# Reshaping a nanobody's grip on a bacterial phosphoribohydrolase

The target is cytokinin riboside 5'-monophosphate phosphoribohydrolase from Alphaproteobacteria, and the binder is a nanobody.

Target sequence: MKHELKSIAVYCGHEFGTETAFARDAALVGEMLGRNGIRMVFGGGDVGLMGAVANGALDAGGDVVGVSTHNVVAKQEPVHAGVHVQVVDGVNERKQRMYELSDAFIILPGGIGTLNELTDIMTMQQIGETKKPLFFLNTDNFWAPFARLFVHMQNCGFIENIHDYDIRIASTPADLESEIKNYQN

Starting nanobody: EVQLQASGGGLVQAGGSLRLSCAASGRTSSVYIFAWFRQAPGKEREFVTAINLVLETTSYTDSVKGRFTISRDNAKNTVYLEMNSLKPEDTAVYYCATPRGWISPLSKDPSSYEYWGQGTQVTVSS

Predicted starting complex, target first:
Amino acid sequence: MKHELKSIAVYCGHEFGTETAFARDAALVGEMLGRNGIRMVFGGGDVGLMGAVANGALDAGGDVVGVSTHNVVAKQEPVHAGVHVQVVDGVNERKQRMYELSDAFIILPGGIGTLNELTDIMTMQQIGETKKPLFFLNTDNFWAPFARLFVHMQNCGFIENIHDYDIRIASTPADLESEIKNYQN
Amino acid sequence: EVQLQASGGGLVQAGGSLRLSCAASGRTSSVYIFAWFRQAPGKEREFVTAINLVLETTSYTDSVKGRFTISRDNAKNTVYLEMNSLKPEDTAVYYCATPRGWISPLSKDPSSYEYWGQGTQVTVSS
Repeated sequence: MKHELKSIAVYCGHEFGTETAFARDAALVGEMLGRNGIRMVFGGGDVGLMGAVANGALDAGGDVVGVSTHNVVAKQEPVHAGVHVQVVDGVNERKQRMYELSDAFIILPGGIGTLNELTDIMTMQQIGETKKPLFFLNTDNFWAPFARLFVHMQNCGFIENIHDYDIRIASTPADLESEIKNYQN
Repeated sequence: EVQLQASGGGLVQAGGSLRLSCAASGRTSSVYIFAWFRQAPGKEREFVTAINLVLETTSYTDSVKGRFTISRDNAKNTVYLEMNSLKPEDTAVYYCATPRGWISPLSKDPSSYEYWGQGTQVTVSS
């Protein structure tokens, strides 16, 4: 089905990770979203890959909305000067609000928090609660271990219908842009 | 939509070699698995080999192990089948295919594959 994507959430780490390619690609994703007039929704932080993607979007003149919690705000997380941040009561409300604001999700490298966010969407896809797609950006093959775990789950009989999951994997920001445009057509 | 184009078939003497290629076009950034199947006259389409480009794994049917090698070009969207020590029994139309879905185990079942290329004929003379 052809779908317009007006707003996309980006899930990623608040660290830079070990490879310079992680931040480079994050910034290019932000730039791509801004250039294409797609609102970026993210966790509101200003460090690591979160900062890189937000800066990329703002530098391209894009619209950026952050969603944070009272606990995160109280512990002081710097935000980019041009970001409007909505504050909600907790982690589950943050995930729900980011979902509500977004037509799709981009997954960049990250840690357990990023994994929690992406698997929450995958669970919603599995049980039919959402049709919204996930787009992985697989910089330096970062997500290959996760893909291998998923195949293992399939081999052990714990994935009943692979077609429940609307997931796209791109190797580069340019490929990601192509995947997003193809989805909309 | 993904389009696959298989090429490189031909006539070769037993013991010889051929290299088939399968090029993907269209939505190529989502193609992670390529499989080769073959169909001899009067027989069912059978699995030959497959590769997962993300996991870097391969699978081969027993009759081709040690003789055939599946690999990828530096260009992400093309895979090759190097066929060595060819036998008359390898004579078939060779098809490349890719499944639908974001990631899966390498399947030997043709029904697991949604997109198919046109075949390329390999003929091995004795």

The structures described here, and every effect on binding, are computed by a structure prediction model; none was measured in a laboratory.

## 1. I103V

The starting design is the first template, meaning the best design so far. Round 1 makes the replacement I103V in the binder's CDR3, and the variant is less likely to bind, by the model. In the template, I103 sits against the target's F150 and V151, while its backbone hydrogen-bonds to Q154. With valine, the model finds no placement it trusts. Valine is also greasy but one carbon smaller, so it may fill this spot less well. The template stays.

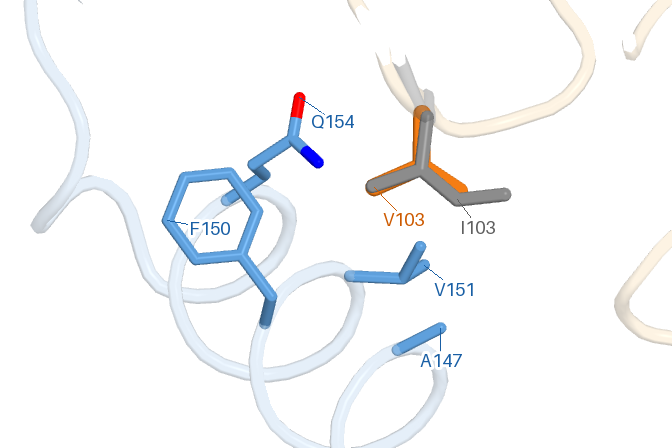
Close-up of I103V, with the old side chain in gray, the new one in orange and target residues A147, F150, V151 and Q154 in blue. Throughout, dashed lines are the polar contacts of just the one model drawn; some don't hold up in repeat predictions, and the text doesn't count them.

## 2. R27N

Round 2 turns to CDR1 with R27N, which is predicted to destabilize the complex. The binder's R27 lies close to the target's R168, two positive charges near each other, so a neutral asparagine might have been expected to bring relief. Instead, the predicted pose becomes unreliable. The listed contacts don't explain why. The template keeps its arginine.

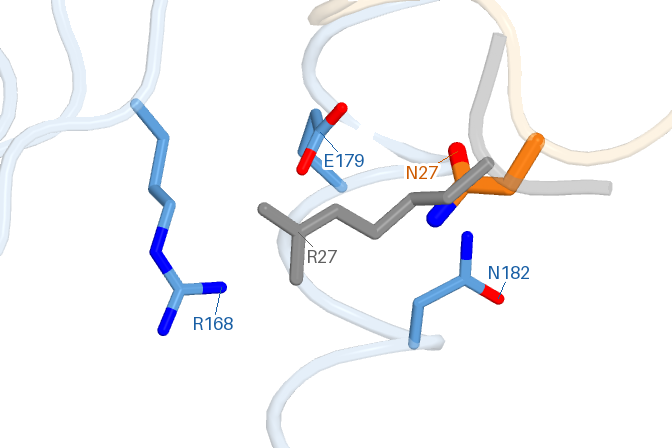
Close-up of R27N near target residues R168, E179 and N182.

## 3. S29K

S29K, also in CDR1, gives a poorer predicted binder. S29 is a small residue that touches the target's E179 and hydrogen-bonds to it. A lysine could in principle pair its positive charge with that glutamate, but the model offers no dependable pose in which it does. Lysine is much longer than serine, and the space that suits the small side chain may not suit the large one. The template is unchanged.

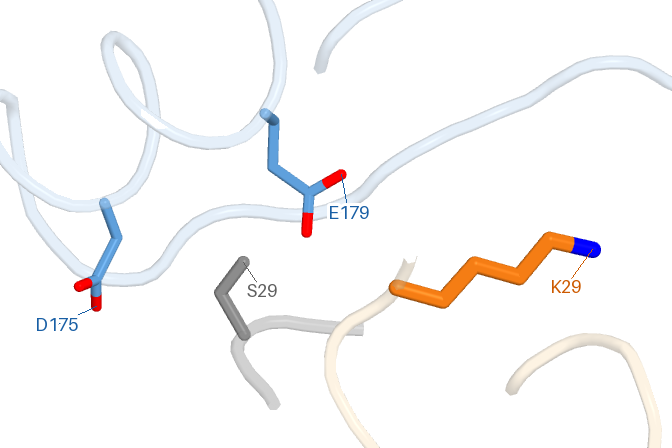
Close-up of S29K, laid onto the earlier design's pose, with target residues D175 and E179.

## 4. S104P

Round 4 replaces S104 in CDR3 with proline, and S104P is predicted to be strongly harmful. S104 makes only slight contact with the target's V151 and Q154, so lost contact is a weak explanation. Its neighbors I103 and P105 do more at the interface, and a rigid proline between them may change how the loop presents them. The variant has no trustworthy pose to check this against, and the template stays as it was.

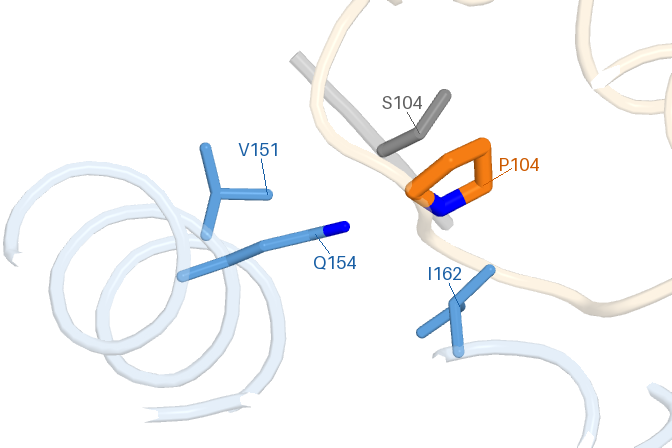
Close-up of S104P with target residues V151, Q154 and I162.

## 5. L55W/W102K/P105H

This round makes three replacements at once: L55W in CDR2, and W102K and P105H in CDR3. The combination is far less likely to bind, by the model. In the template, L55 rests on the target's A147 and R148, W102 covers a greasy patch of F146, A147, F150, I162, I167 and I169, and P105 touches V151, Q154 and N155. No reliable pose survives. Placing a charged lysine over that patch looks costly, but the round can't separate its effect from the other two. The template is kept.

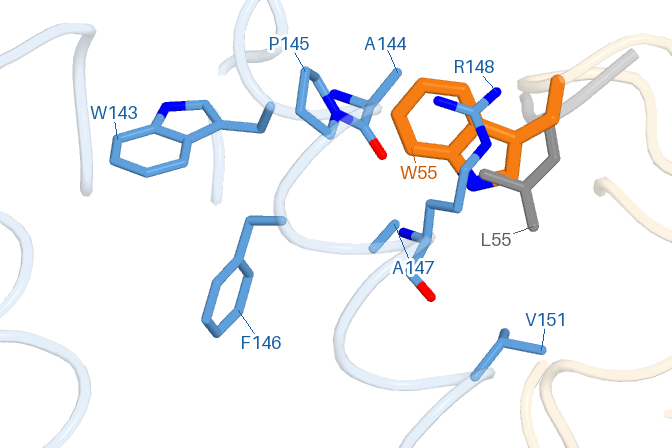
Close-up of L55W, laid onto the earlier design's pose, with target residues W143, A144, P145, F146, A147, R148 and V151.

## 6. I103P

Round 6 returns to position 103 with I103P, and the modelled interaction gets weaker. The isoleucine's side chain packs against the target's F150 and V151, and its backbone hydrogen-bonds to Q154. Proline has a smaller side chain and a constrained backbone, so either part of that arrangement could suffer. The model gives no firm pose to show which. I103 remains in the template.

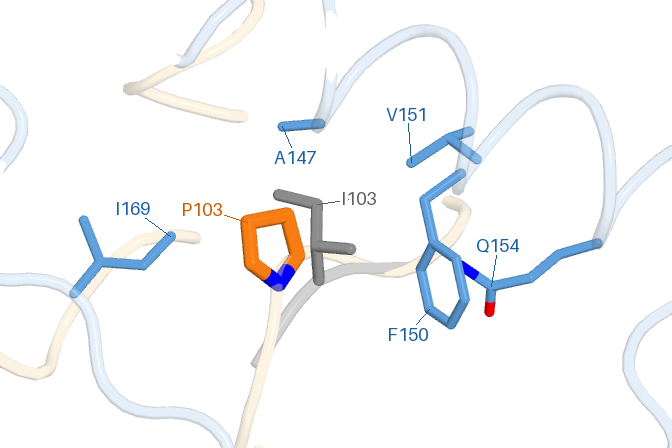
Close-up of I103P with target residues A147, F150, V151, Q154 and I169.

## 7. P105T

P105T, a single replacement in CDR3, is a much poorer predicted binder. P105 lies against the target's V151, Q154 and N155, and with threonine the model can no longer place the binder with confidence. The two side chains are similar in size, but threonine is more polar and lacks the ring that stiffens proline, so the loop may lose some of its shape. The template keeps P105.

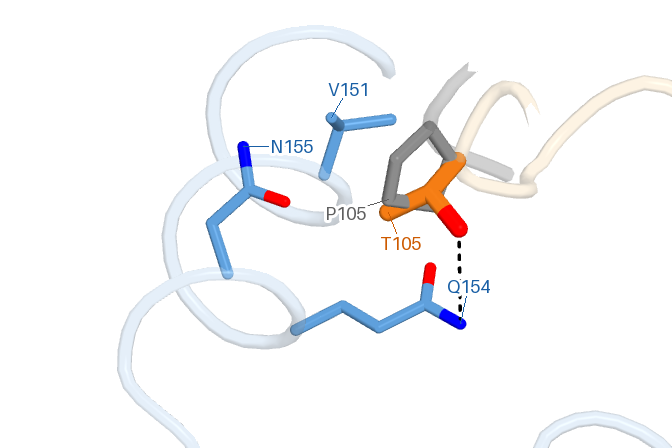
Close-up of P105T with target residues V151, Q154 and N155.

## 8. S30H/L55F/R100E

Here S30H in CDR1, L55F in CDR2 and R100E in CDR3 arrive together, and the trio is predicted to destabilize the complex severely. S30 has no steady contact with the target, L55 covers A147 and R148, and R100 touches H163. The replacements add two larger rings and reverse a charge. Any of these could do damage, but without a usable pose or a variant that isolates them, the blame can't be assigned. The template carries on.

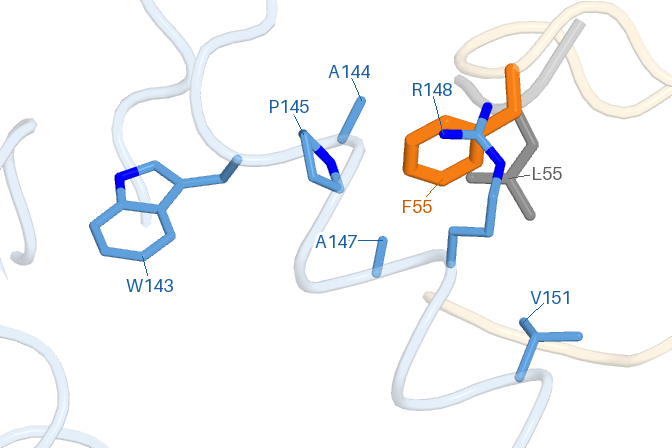
Close-up of L55F, laid onto the earlier design's pose, with target residues W143, A144, P145, A147, R148 and V151.

## 9. L55I

Round 9 makes the single CDR2 replacement L55I, and the variant is more likely to bind, by the model. I55 keeps the leucine's contacts with the target's A147 and R148, and its backbone gains a hydrogen bond to R148. Nearby, V54 now reaches I169, although S29, Y32 and R100 each lose a contact. Leucine and isoleucine are equally greasy and equal in size, so the difference probably lies in shape: isoleucine branches closer to the backbone. L55I joins the template.

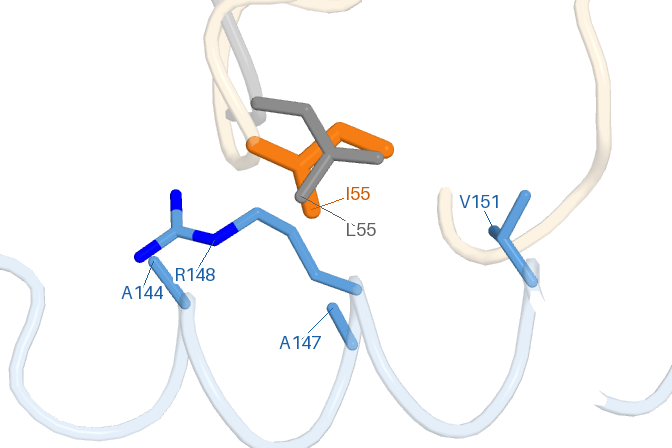
Close-up of L55I with target residues A144, A147, R148 and V151.

## 10. I103L

I103L, tried on the new template, is predicted to be harmless, with binding essentially unchanged. L103 makes the same contacts as I103, touching the target's A147, F150 and I167, and its backbone keeps the hydrogen bond to Q154. The two side chains match in size and greasiness, which fits the flat result. With nothing gained, the template retains isoleucine.

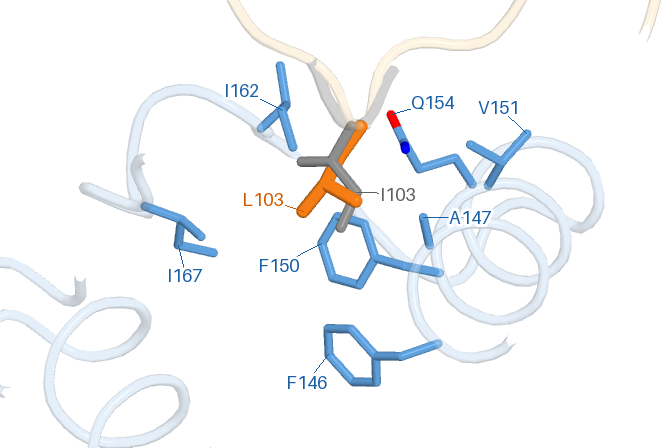
Close-up of I103L with target residues F146, A147, F150, V151, Q154, I162 and I167.

## 11. G101A

G101A, in CDR3, is predicted to stabilize the complex. G101 has no steady contact with the target, and A101 adds only a light touch on I162. Elsewhere, R100 regains H163 and P105 regains N155, while W102 loses F136 and the binder's K76 loses a hydrogen bond to S171. Such a small direct gain hardly accounts for the result; alanine is less flexible than glycine, which may help hold the loop in a useful shape. The template now includes A101.

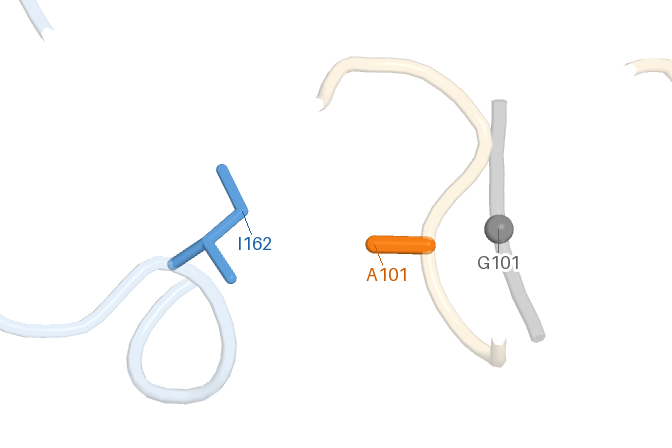
Close-up of G101A with target residue I162.

## 12. S29T/Y32N/R100K

Round 12 combines S29T and Y32N in CDR1 with R100K in CDR3, and the result is a better predicted binder. S29 had touched the target's D175 and E179, with a hydrogen bond to E179; T29 rests on R168 instead. Y32 had packed against I169 and hydrogen-bonded to S171, whereas N32 only grazes I169. K100 keeps the contact with H163 and the positive charge. W102 also gains contacts with F146, F150 and I167, so better burial of that tryptophan may be part of the answer. Which replacement deserves credit is unknown. All three enter the template.

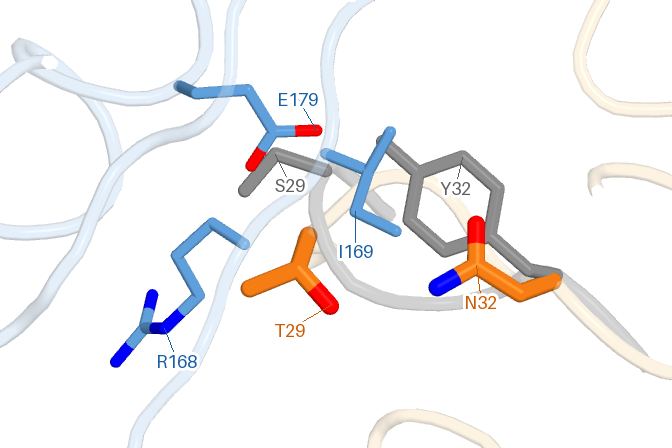
Close-up of S29T and Y32N, with the old binder laid onto the new pose, and target residues R168, I169 and E179.

## 13. K100R/I103F/S104P

Three CDR3 replacements, K100R, I103F and S104P, make the modelled interaction much weaker. R100 loses the steady contact with the target's H163 that K100 had. F103 touches A147 and I169 but no longer F150 or V151, W102 gives up F146 and A147, and P105 gives up N155. S104P was also strongly unfavorable alone on the starting design, so it may contribute here, though the round doesn't isolate it. The template is untouched.

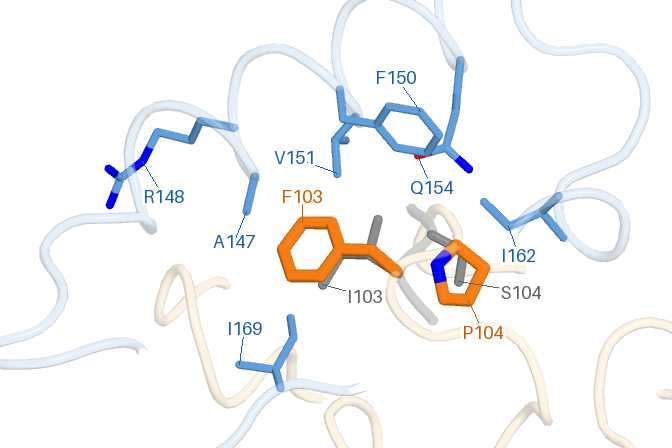
Close-up of I103F and S104P with target residues A147, R148, F150, V151, Q154, I162 and I169.

## 14. T29P/A101R/E114Q

T29P in CDR1 joins A101R and E114Q in CDR3, and the combination is predicted to be very harmful. P29 leaves the target's R168 for D175 and S178. R101 forms a salt bridge with D166 but sits near the like-charged R168, and Q114 loses a faint contact with H163. Meanwhile I55 and I103 both lose V151, and K100 loses H163. The new salt bridge apparently doesn't repay these losses, though the three effects can't be separated. The template stays.

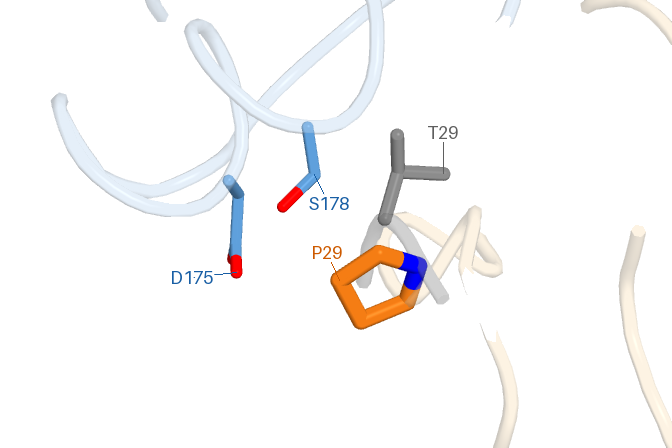
Close-up of T29P, with the old binder laid onto the new pose, and target residues D175 and S178.

## 15. N32P/K100R/S104P

N32P in CDR1, with K100R and S104P in CDR3, is far less likely to bind, by the model. N32 and S104 have only slight contacts, with the target's I169 and with V151 and Q154 respectively, while K100 touches H163. No credible pose emerges for the variant. Two added prolines may constrain both loops, and S104P already counted heavily against the starting design, but the shares remain unknown. The template holds.

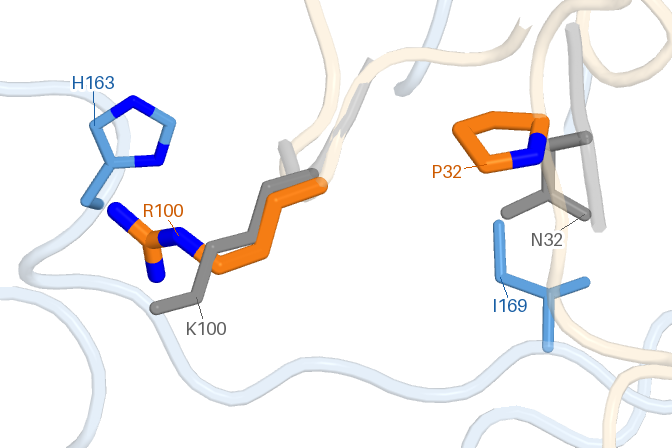
Close-up of N32P and K100R, laid onto the earlier design's pose, with target residues H163 and I169.

## 16. V54D

The single CDR2 replacement V54D is predicted to destabilize the complex strongly. V54 packs against the target's I169, one greasy side chain on another. Aspartate brings a negative charge to that contact, which probably suits it poorly, and the model can't settle on a pose. V54 stays in the template.

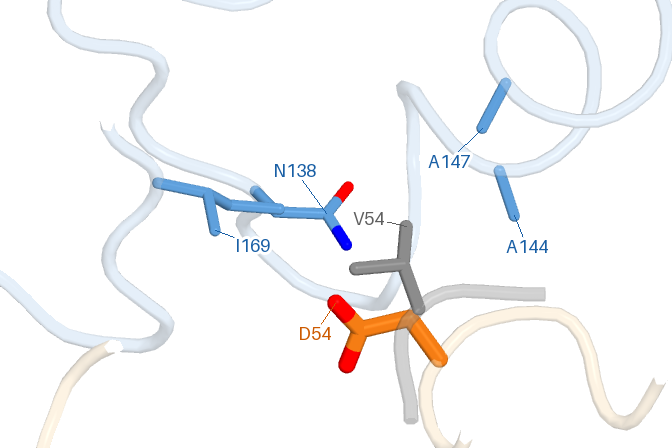
Close-up of V54D with target residues N138, A144, A147 and I169.

## 17. E56L/S104I/P105L

E56L in CDR2, together with S104I and P105L in CDR3, gives a far poorer predicted binder. E56 and S104 touch the target only lightly, at N141 and at V151 and Q154, whereas P105 packs against V151, Q154 and N155. All three new side chains are greasy, yet the pose is lost. Giving up P105 may matter, since P105T alone was also strongly unfavorable, but this round doesn't prove it. The template remains.

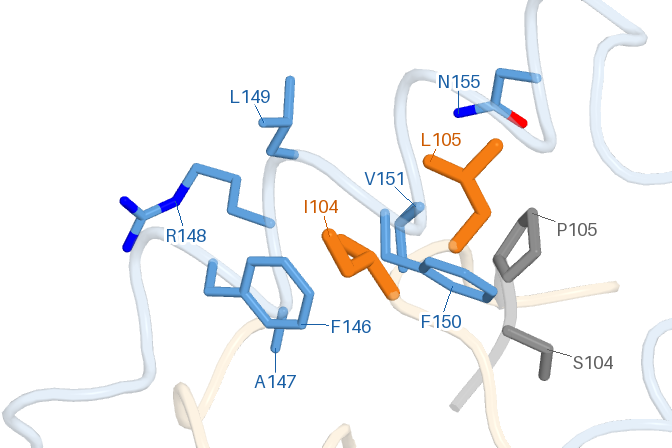
Close-up of S104I and P105L, laid onto the earlier design's pose, with target residues F146, A147, R148, L149, F150, V151 and N155.

## 18. I55F

I55F, alone in CDR2, is predicted to be very harmful. I55 packs against the target's A147, R148 and V151, and with phenylalanine there is no pose to rely on. Phenylalanine is greasy too, but bulkier and flat, so the likely problem is fit rather than polarity. The template keeps isoleucine.

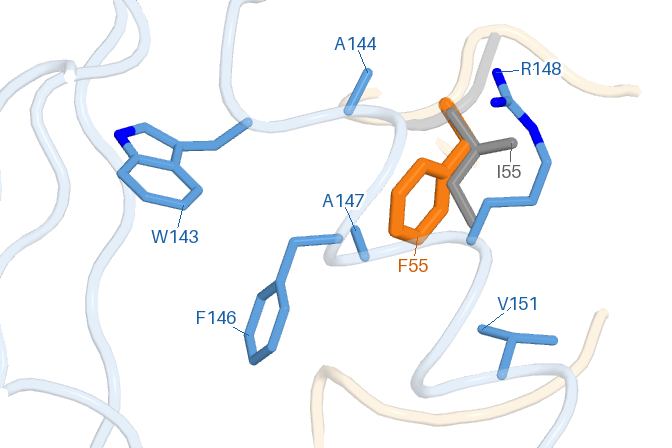
Close-up of I55F, laid onto the earlier design's pose, with target residues W143, A144, F146, A147, R148 and V151.

## The best design overall

The best predicted binder is the one formed in round 12. It carries S29T, Y32N, L55I, R100K and G101A, and it is far more likely to bind than the starting design, by the model. Its modelled interface earns only moderate confidence.

Final nanobody: EVQLQASGGGLVQAGGSLRLSCAASGRTTSVNIFAWFRQAPGKEREFVTAINLVIETTSYTDSVKGRFTISRDNAKNTVYLEMNSLKPEDTAVYYCATPKAWISPLSKDPSSYEYWGQGTQVTVSS

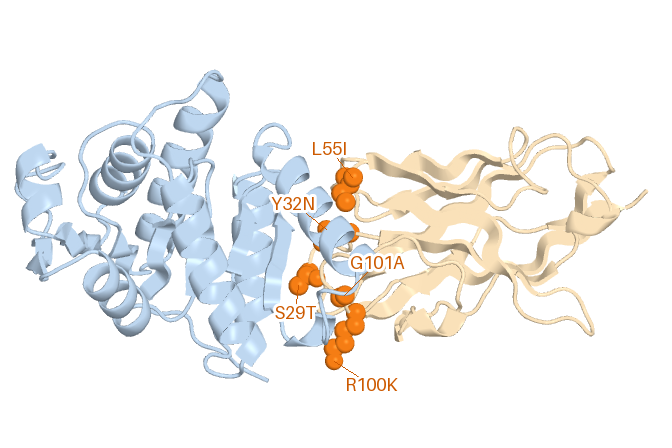
The whole final complex, with the target in pale blue, the binder in pale orange and the side chains that differ from the start as orange spheres.

## What this target wants from a binder

The predictions favor a greasy core built from CDR2 and CDR3. W102 covers the target's F146, A147, F150, I167 and I169, and an aromatic residue suits that surface, though W102 was replaced only once, in a combination. Position 103 favors a mid-sized greasy side chain: isoleucine and leucine score alike, valine and proline do worse, and phenylalanine failed only in company.

Position 55 favors isoleucine over leucine, and phenylalanine is strongly disfavored even alone. Position 54 should stay greasy, since aspartate is strongly disfavored. In CDR3, P105 is worth keeping, as is S104, where proline is harmful by itself. Alanine at 101 is favored over glycine; arginine there failed only as part of a group.

At the edges the lessons are softer. A positive residue at 100 can sit against H163, but whether lysine truly beats arginine was never isolated. In CDR1, S30 hydrogen-bonds to E179 in the final model, R27 is better kept than changed to asparagine, and lysine at 29 is unfavorable in the starting design. T29 and N32 belong to a successful combination, so their separate value is open.

The general advice the predictions support is to preserve the greasy contacts, match their size closely, and be wary of new prolines or charges within them.